User: The target is bacterial ferrous iron transport protein A: MPLAMTGPGQEVVLKAINWGPKMKKRLQDMGLTPGVKVSVISNNNNGAFILDVRGSRLVLGGMVAHQILVDIA
The starting binder is a nanobody: QVQLVETGGGSVQAGDSLTLSCAASERLSRFRMLGWYRQVPGKEREPVAALHVISGETNYADSVEGRFTISRDNAKNTMYLRMSSLKPEDTAVYYCAAIDLGYSDYGKYYWGQGTQVTVSS

Predicted complex (target, then binder):
Amino acid sequence: MPLAMTGPGQEVVLKAINWGPKMKKRLQDMGLTPGVKVSVISNNNNGAFILDVRGSRLVLGGMVAHQILVDIA
Amino acid sequence: QVQLVETGGGSVQAGDSLTLSCAASERLSRFRMLGWYRQVPGKEREPVAALHVISGETNYADSVEGRFTISRDNAKNTMYLRMSSLKPEDTAVYYCAAIDLGYSDYGKYYWGQGTQVTVSS
Repeated sequence: MPLAMTGPGQEVVLKAINWGPKMKKRLQDMGLTPGVKVSVISNNNNGAFILDVRGSRLVLGGMVAHQILVDIA
Repeated sequence: QVQLVETGGGSVQAGDSLTLSCAASERLSRFRMLGWYRQVPGKEREPVAALHVISGETNYADSVEGRFTISRDNAKNTMYLRMSSLKPEDTAVYYCAAIDLGYSDYGKYYWGQGTQVTVSS
């Protein structure tokens, strides 16, 4: 399931990042590694995703999130 | 303003099939993603199926994979959810969604009003 489909209160597990190596490495360095649990805190009307990953907050745009695959926990 | 209207909900028995339709007021090709969500009372709305408009790639929640199929008919501006082998746990209000990730960095989400699906044992 694309991360862009998720909303507030959902817990998900990272499955894959369907970006090129440079973007993929950036996302992984921020803690988005395969198998990590991610809590979706918000996605406002502008599509910005606020996530909790290992107790840290991350902000991703919808353009980034639509190529990140997750499983609903 | 984009409008989405779901139809095809109803009451069925476990093991039955049902197809939901979602008619859009605009061309489906203007969107980046199309999707179906469901909501059980007291729970958050959850995605069940997604369709990437450009690539045609589909993704499903694990609980429905192999049983549900998202599709579209661009000529009718309509997307579909074909649900087979229905289970009582599929009982929910189903919403279609269209996601515009065009020139907006953050995107915009459009929602239907929902249609009830009830699956009895």
How does it sit on the target?

Expert: The predictions give it no reliable placement. All structures and binding effects here are computed rather than measured, and may be mistaken. Numbering runs sequentially along each chain, not by an antibody scheme. Every edit is in the binder, and each mutant is compared with the parent, the best design so far.

User: Which direction does the predicted affinity move with L101I?

Expert: Downward. This CDR3 edit keeps the side chain hydrophobic but moves its branch next to the backbone. Neither version docks convincingly, so no contact explains the drop.

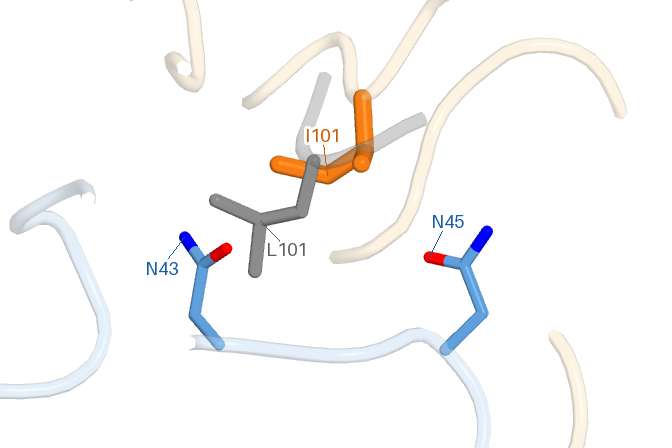
L101I near target N43 and N45, with the parent laid onto the mutant's pose, the old side chain gray, the new one orange and target residues blue. These views use one predicted model apiece and draw its polar contacts as dashes; the text follows the consensus of the predictions, so the two can differ.

User: What's the likely effect of A50T/Y106H?

Expert: Likely a loss in binding. CDR2 gains a hydroxyl and some bulk, while CDR3 gets a smaller, more polar ring. The placement stays uncertain, and the two effects can't be separated.

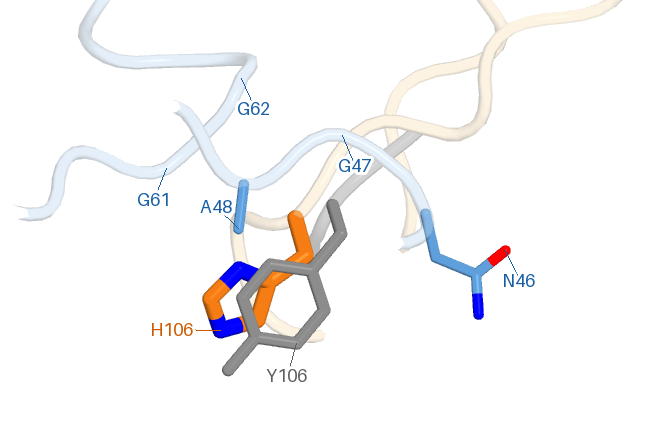
Y106H with target N46, G47, A48, G61 and G62.

User: Identify the impact of A50N/Y109V on binding strength.

Expert: Predicted binding strength decreases. A polar amide replaces a methyl in CDR2, and CDR3 loses an aromatic ring. There are no trustworthy contacts to say which matters.

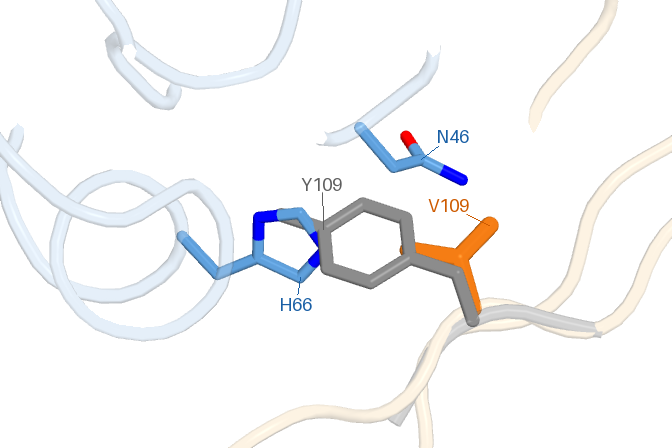
Y109V with target N46 and H66, the parent laid onto the mutant's pose.

User: Is Y109F likely to strengthen binding?

Expert: No, it is predicted to weaken it. Only the hydroxyl is removed, which suggests that group is useful, though no dependable pose shows a partner for it at this stage.

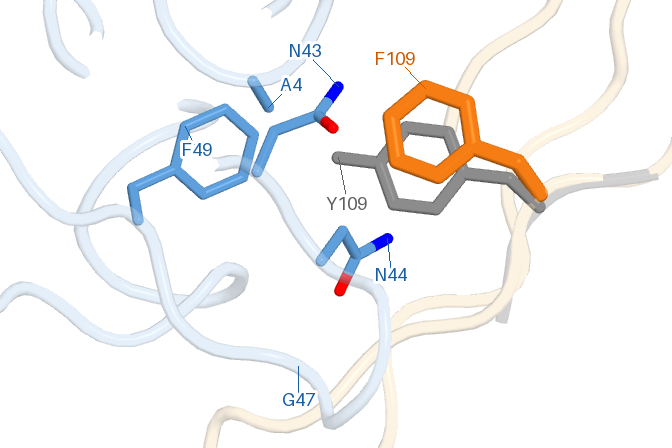
Y109F with target A4, N43, N44, G47 and F49.

User: Summarise the binding consequence of G35Y/I99V.

Expert: Reduced binding, as modelled. CDR1 gains a large ring where it had no side chain, and CDR3 loses a methyl group. Crowding is conceivable, but the docking is too uncertain to show it.

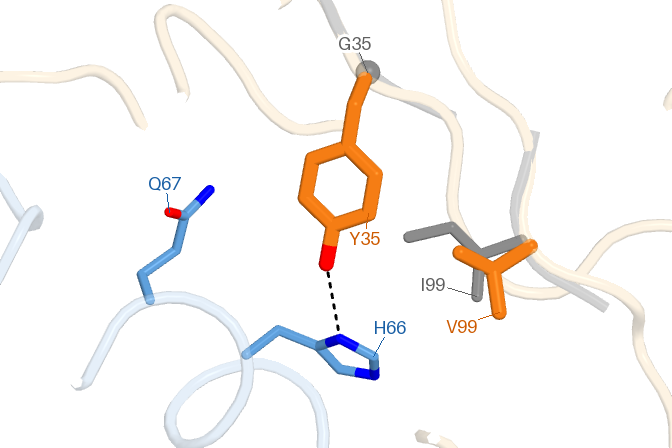
G35Y/I99V with target H66 and Q67, the parent laid onto the mutant's pose.

User: Does N59K/Y109H weaken the interaction?

Expert: Yes, it is expected to. The pair adds positive charge to CDR2 and swaps the CDR3 phenol for an imidazole. The binder still finds no settled position, leaving the cause open.

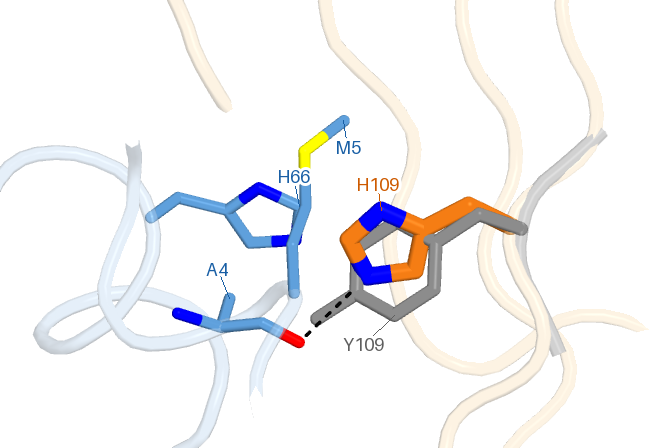
Y109H with target A4, M5 and H66, the parent laid onto the mutant's pose.

User: Which way does affinity move with L101V?

Expert: Downward, in the prediction. Valine, like isoleucine, branches beside the backbone, so leucine's shape may suit this position better. No reliable contacts confirm that.

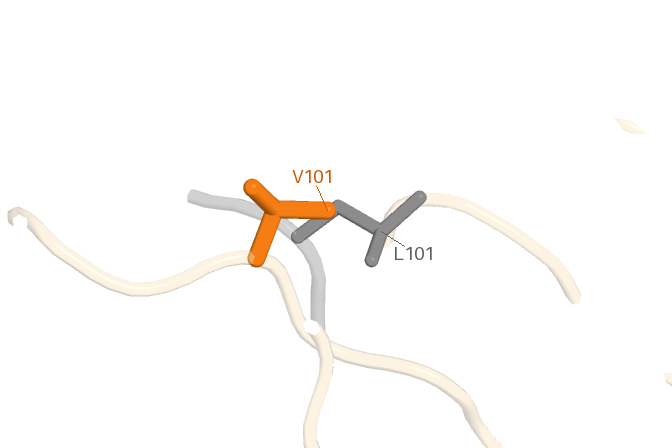
L101V, the parent laid onto the mutant's pose, with no target residue close enough to draw.

User: What's the likely effect of G35Y/N59H?

Expert: Likely a loss in binding, with the placement still unresolved. Tyrosine at binder position 35 fares poorly again, but it comes with another edit each time and can't be singled out.

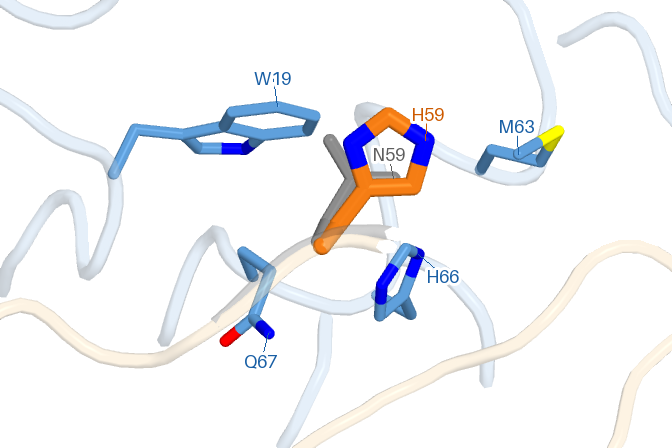
N59H with target W19, M63, H66 and Q67.

User: Identify the impact of I99M/L101S.

Expert: Computed binding strength decreases. CDR3 trades a branched side chain for a flexible one, and a hydrophobic one for a small polar one. Lost hydrophobic surface might matter, but no credible pose supports an explanation.

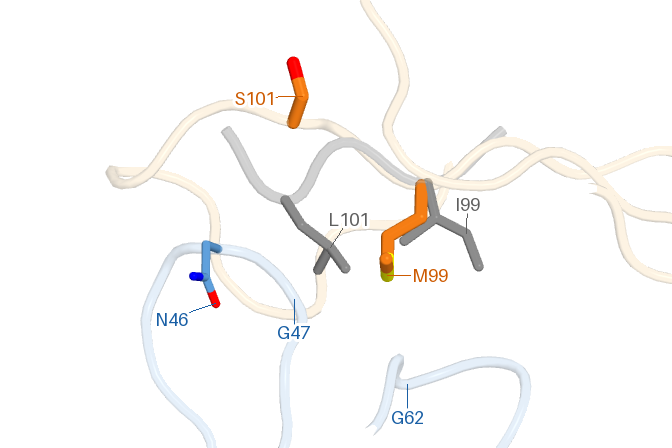
I99M/L101S with target N46, G47 and G62, the parent laid onto the mutant's pose.

User: Is L101G/Y109F likely to strengthen binding?

Expert: No, the prediction is weaker binding. CDR3 loses the leucine side chain along with the hydroxyl whose removal is already unfavorable alone. Docking remains uncertain, and the starting design is still the parent.

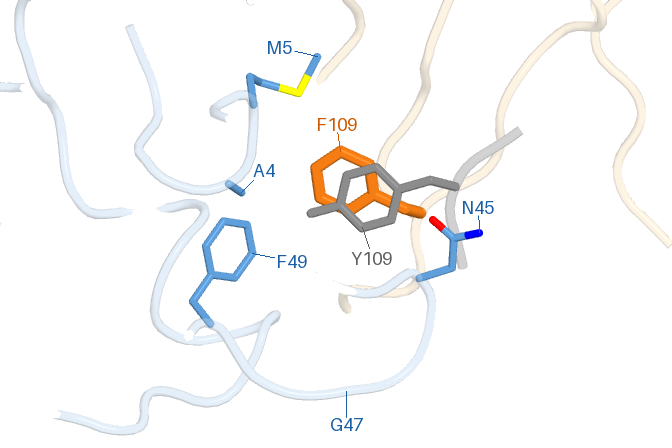
Y109F with target A4, M5, N45, G47 and F49.

User: Summarise the binding consequence of H52Y.

Expert: Enhanced binding is predicted, and the binder now takes a well-defined position. Y52, in CDR2, rests against target P2 and H66 and hydrogen bonds to the backbone of H66. Tyrosine reaches farther than histidine, and aromatic rings pack well against proline, so it plausibly ties the target's N-terminus and the helix carrying H66 to one anchor. This mutant becomes the parent.

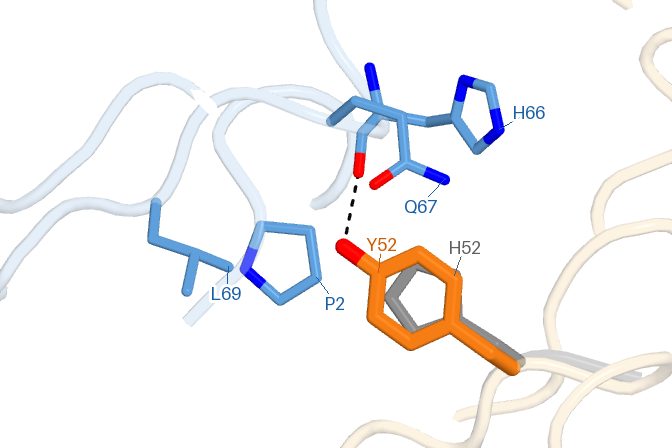
H52Y with target P2, H66, Q67 and L69.

User: Does G35D/Y103H/Y106L weaken the interaction?

Expert: Yes, severely in the prediction, and the defined pose is lost. In the parent, G35 grazes target M5, Y106 lies against target N46 and A48, and Y103 has no lasting contact. A charge beside methionine or the loss of the ring at 106 could each be costly, but neither is tested alone.

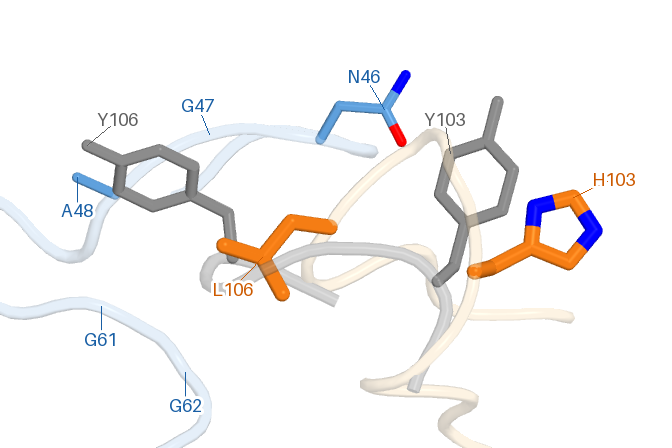
Y106L and Y103H with target N46, G47, A48, G61 and G62, the mutant laid onto the parent's pose.

User: Which direction does affinity move with N59D?

Expert: Sharply downward, as computed, and the binder no longer docks reliably. The parent's N59 sits against target P2. Aspartate is almost the same size, so the likely problem is a negative charge shielded from water beside a nonpolar ring.

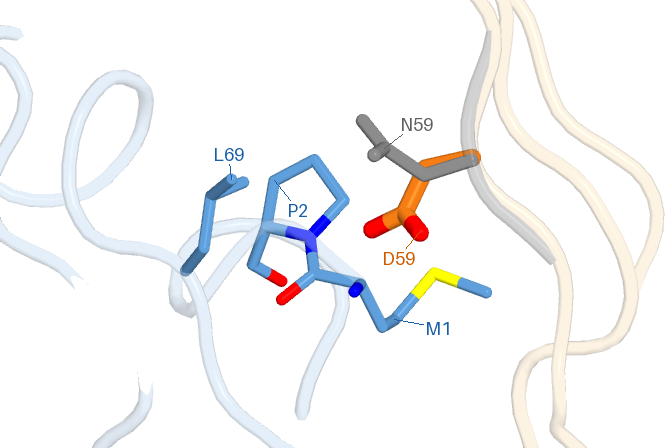
N59D with target M1, P2 and L69, the mutant laid onto the parent's pose.

User: What's the likely effect of T58Q?

Expert: Likely no real change in binding. Neither threonine nor glutamine at this CDR2 position keeps in touch with the target, which probably explains the tolerance. The parent keeps T58.

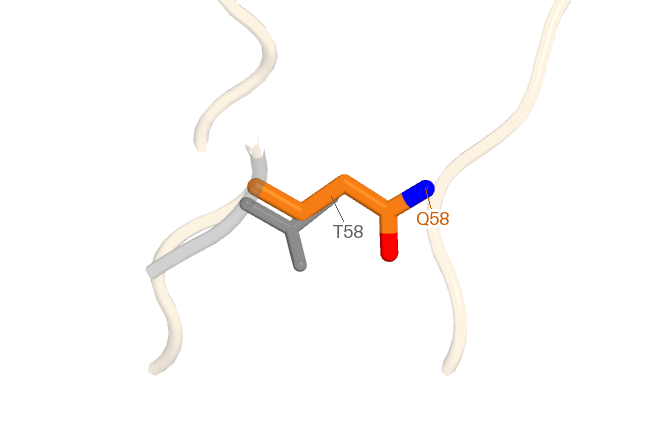
T58Q, with no target residue close enough to draw.

User: Identify the impact of M33I/I54R on binding strength.

Expert: Predicted binding strength increases. In CDR1, M33 lies against target P2 and H66, whereas I33 keeps only P2. Position 54, in CDR2, makes no persistent contact either way. Binder R32, N59 and Y106 also lose their packing against target H66, P2 and A48, respectively, so the contacts don't account for the gain. Both edits pass into the parent.

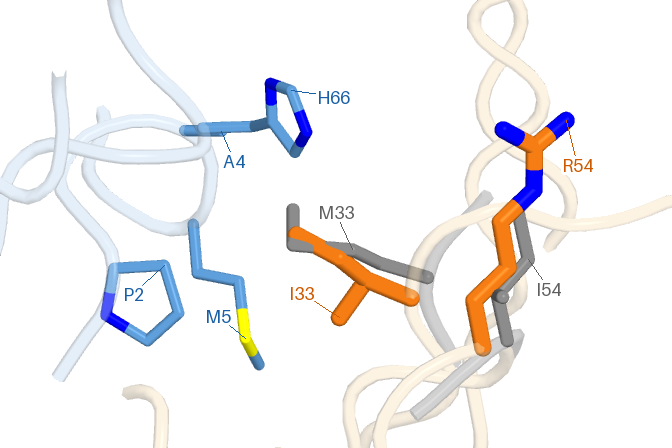
M33I/I54R with target P2, A4, M5 and H66.

User: Is E57S/D105G/G107L likely to strengthen binding?

Expert: Yes, the predicted gain is large. In the parent's CDR3, D105 only brushes target G47, and G107 skims the target's N45 to G47 loop. Now G105 hydrogen bonds backbone to backbone with target G62 and M63. L107 nestles against target A4, F49 and G62, and its backbone bonds to that of N46. Position 57 stays off the interface.

Elsewhere, binder R32 leaves target M63 to pack against and hydrogen bond with H66, while binder L101 loses its contact with H66. Glycine plausibly lets the loop approach the helix while leucine covers a hydrophobic patch, though no edit is isolated. All three are carried forward.

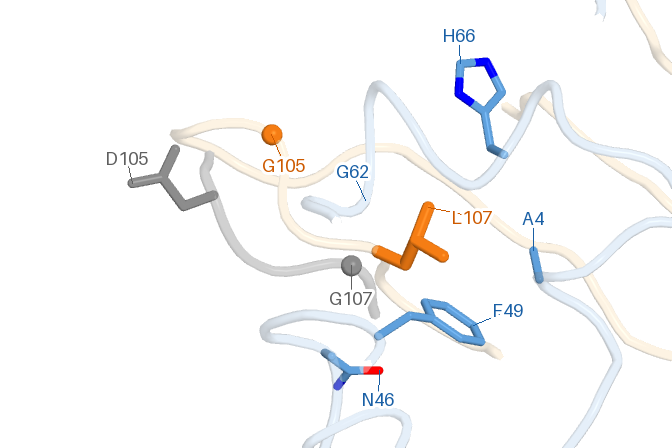
G107L and D105G with target A4, N46, F49, G62 and H66.

User: Summarise the binding consequence of G35S/G105S/L107I.

Expert: Greatly reduced binding is predicted, with no dependable pose left. Serine adds bulk at G35, which grazes target M5, and at G105, which bonds to the backbone of target G62 and M63. Isoleucine reshapes the side chain that fits against target A4, F49 and G62. These sites may have little room to spare, but any one edit could be responsible.

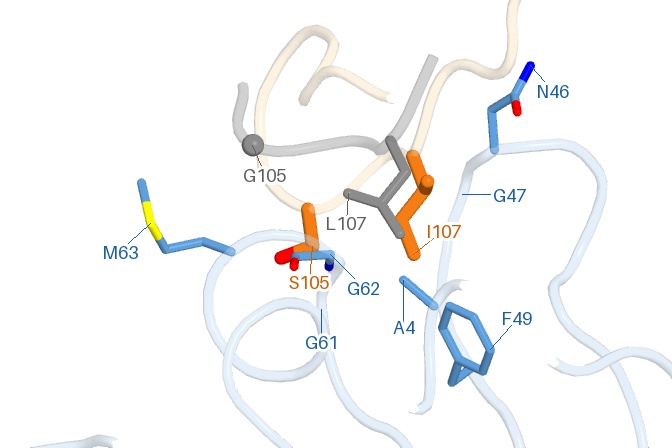
L107I and G105S with target A4, N46, G47, F49 and G61 to M63, the mutant laid onto the parent's pose.

User: Does R32N/N59F/Y106Q weaken the interaction?

Expert: No, the modelled interaction is essentially unaffected. N32 gives up the arginine's hydrogen bond and packing with target H66, barely reaching it. Q106 only brushes target N46, where Y106 rests on G47. Meanwhile F59 extends the asparagine's contact with target M1 to P2 and L69, and binder L101 gains packing on target G62. Gains may offset losses, and the parent stays.

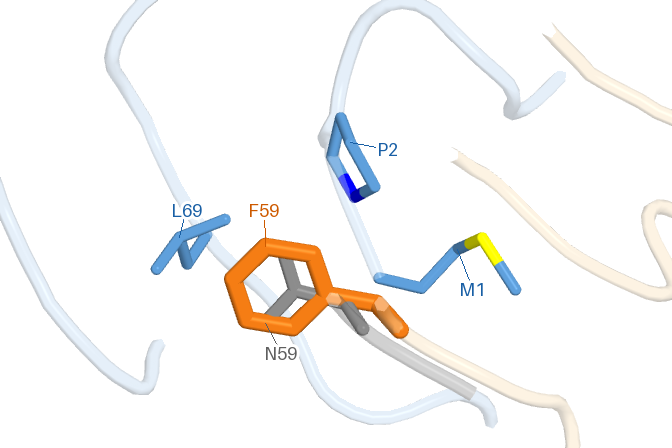
N59F with target M1, P2 and L69.

User: Which design comes out best, and what does this target want?

Expert: The best carries M33I/H52Y/I54R/E57S/D105G/G107L. It has a confidently modelled interface and is predicted to bind far better than the start.
Its sequence is: QVQLVETGGGSVQAGDSLTLSCAASERLSRFRILGWYRQVPGKEREPVAALYVRSGSTNYADSVEGRFTISRDNAKNTMYLRMSSLKPEDTAVYYCAAIDLGYSGYLKYYWGQGTQVTVSS

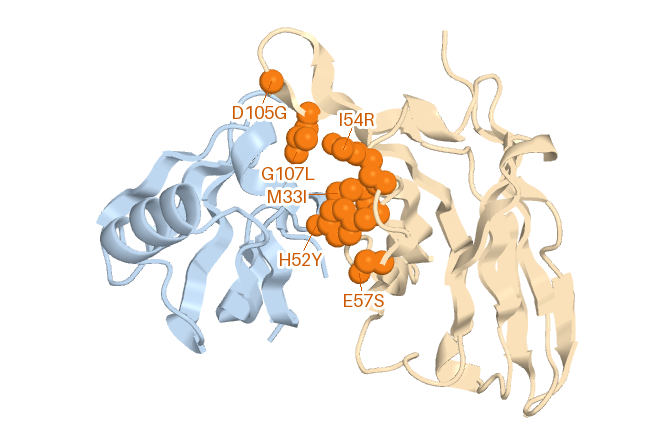
The whole final complex, with the target pale blue, the binder pale orange and side chains that differ from the start as orange spheres.

The predictions favor covering the target's nonpolar N-terminus while hydrogen bonding to exposed backbone. Tyrosine at binder position 52 has the clearest support, packing on target P2 and L69 and bonding to the backbone of H66. Binder I33, A50 and framework P47 add nonpolar surface around target M1, P2 and M5. Binder Y37 and Y109 each pair packing with a backbone hydrogen bond, at target M5 and A4 respectively, which may explain why phenylalanine falls short at 109.

In CDR3, they favor I99 against target A4, leucine at 101 against M63, glycine at 105 beside G62 and M63, and leucine at 107 against A4 and F49, although G105 and L107 are only tested together. Binder R32 and Y106 touch the target but appear replaceable, at least alongside F59.

The main things to avoid are aspartate at binder position 59 and, judging from the starting design, isoleucine or valine at 101 and loss of the hydroxyl at 109. Keeping G35 also looks prudent, since every mutant with a side chain there is predicted to bind worse, though always with other edits present.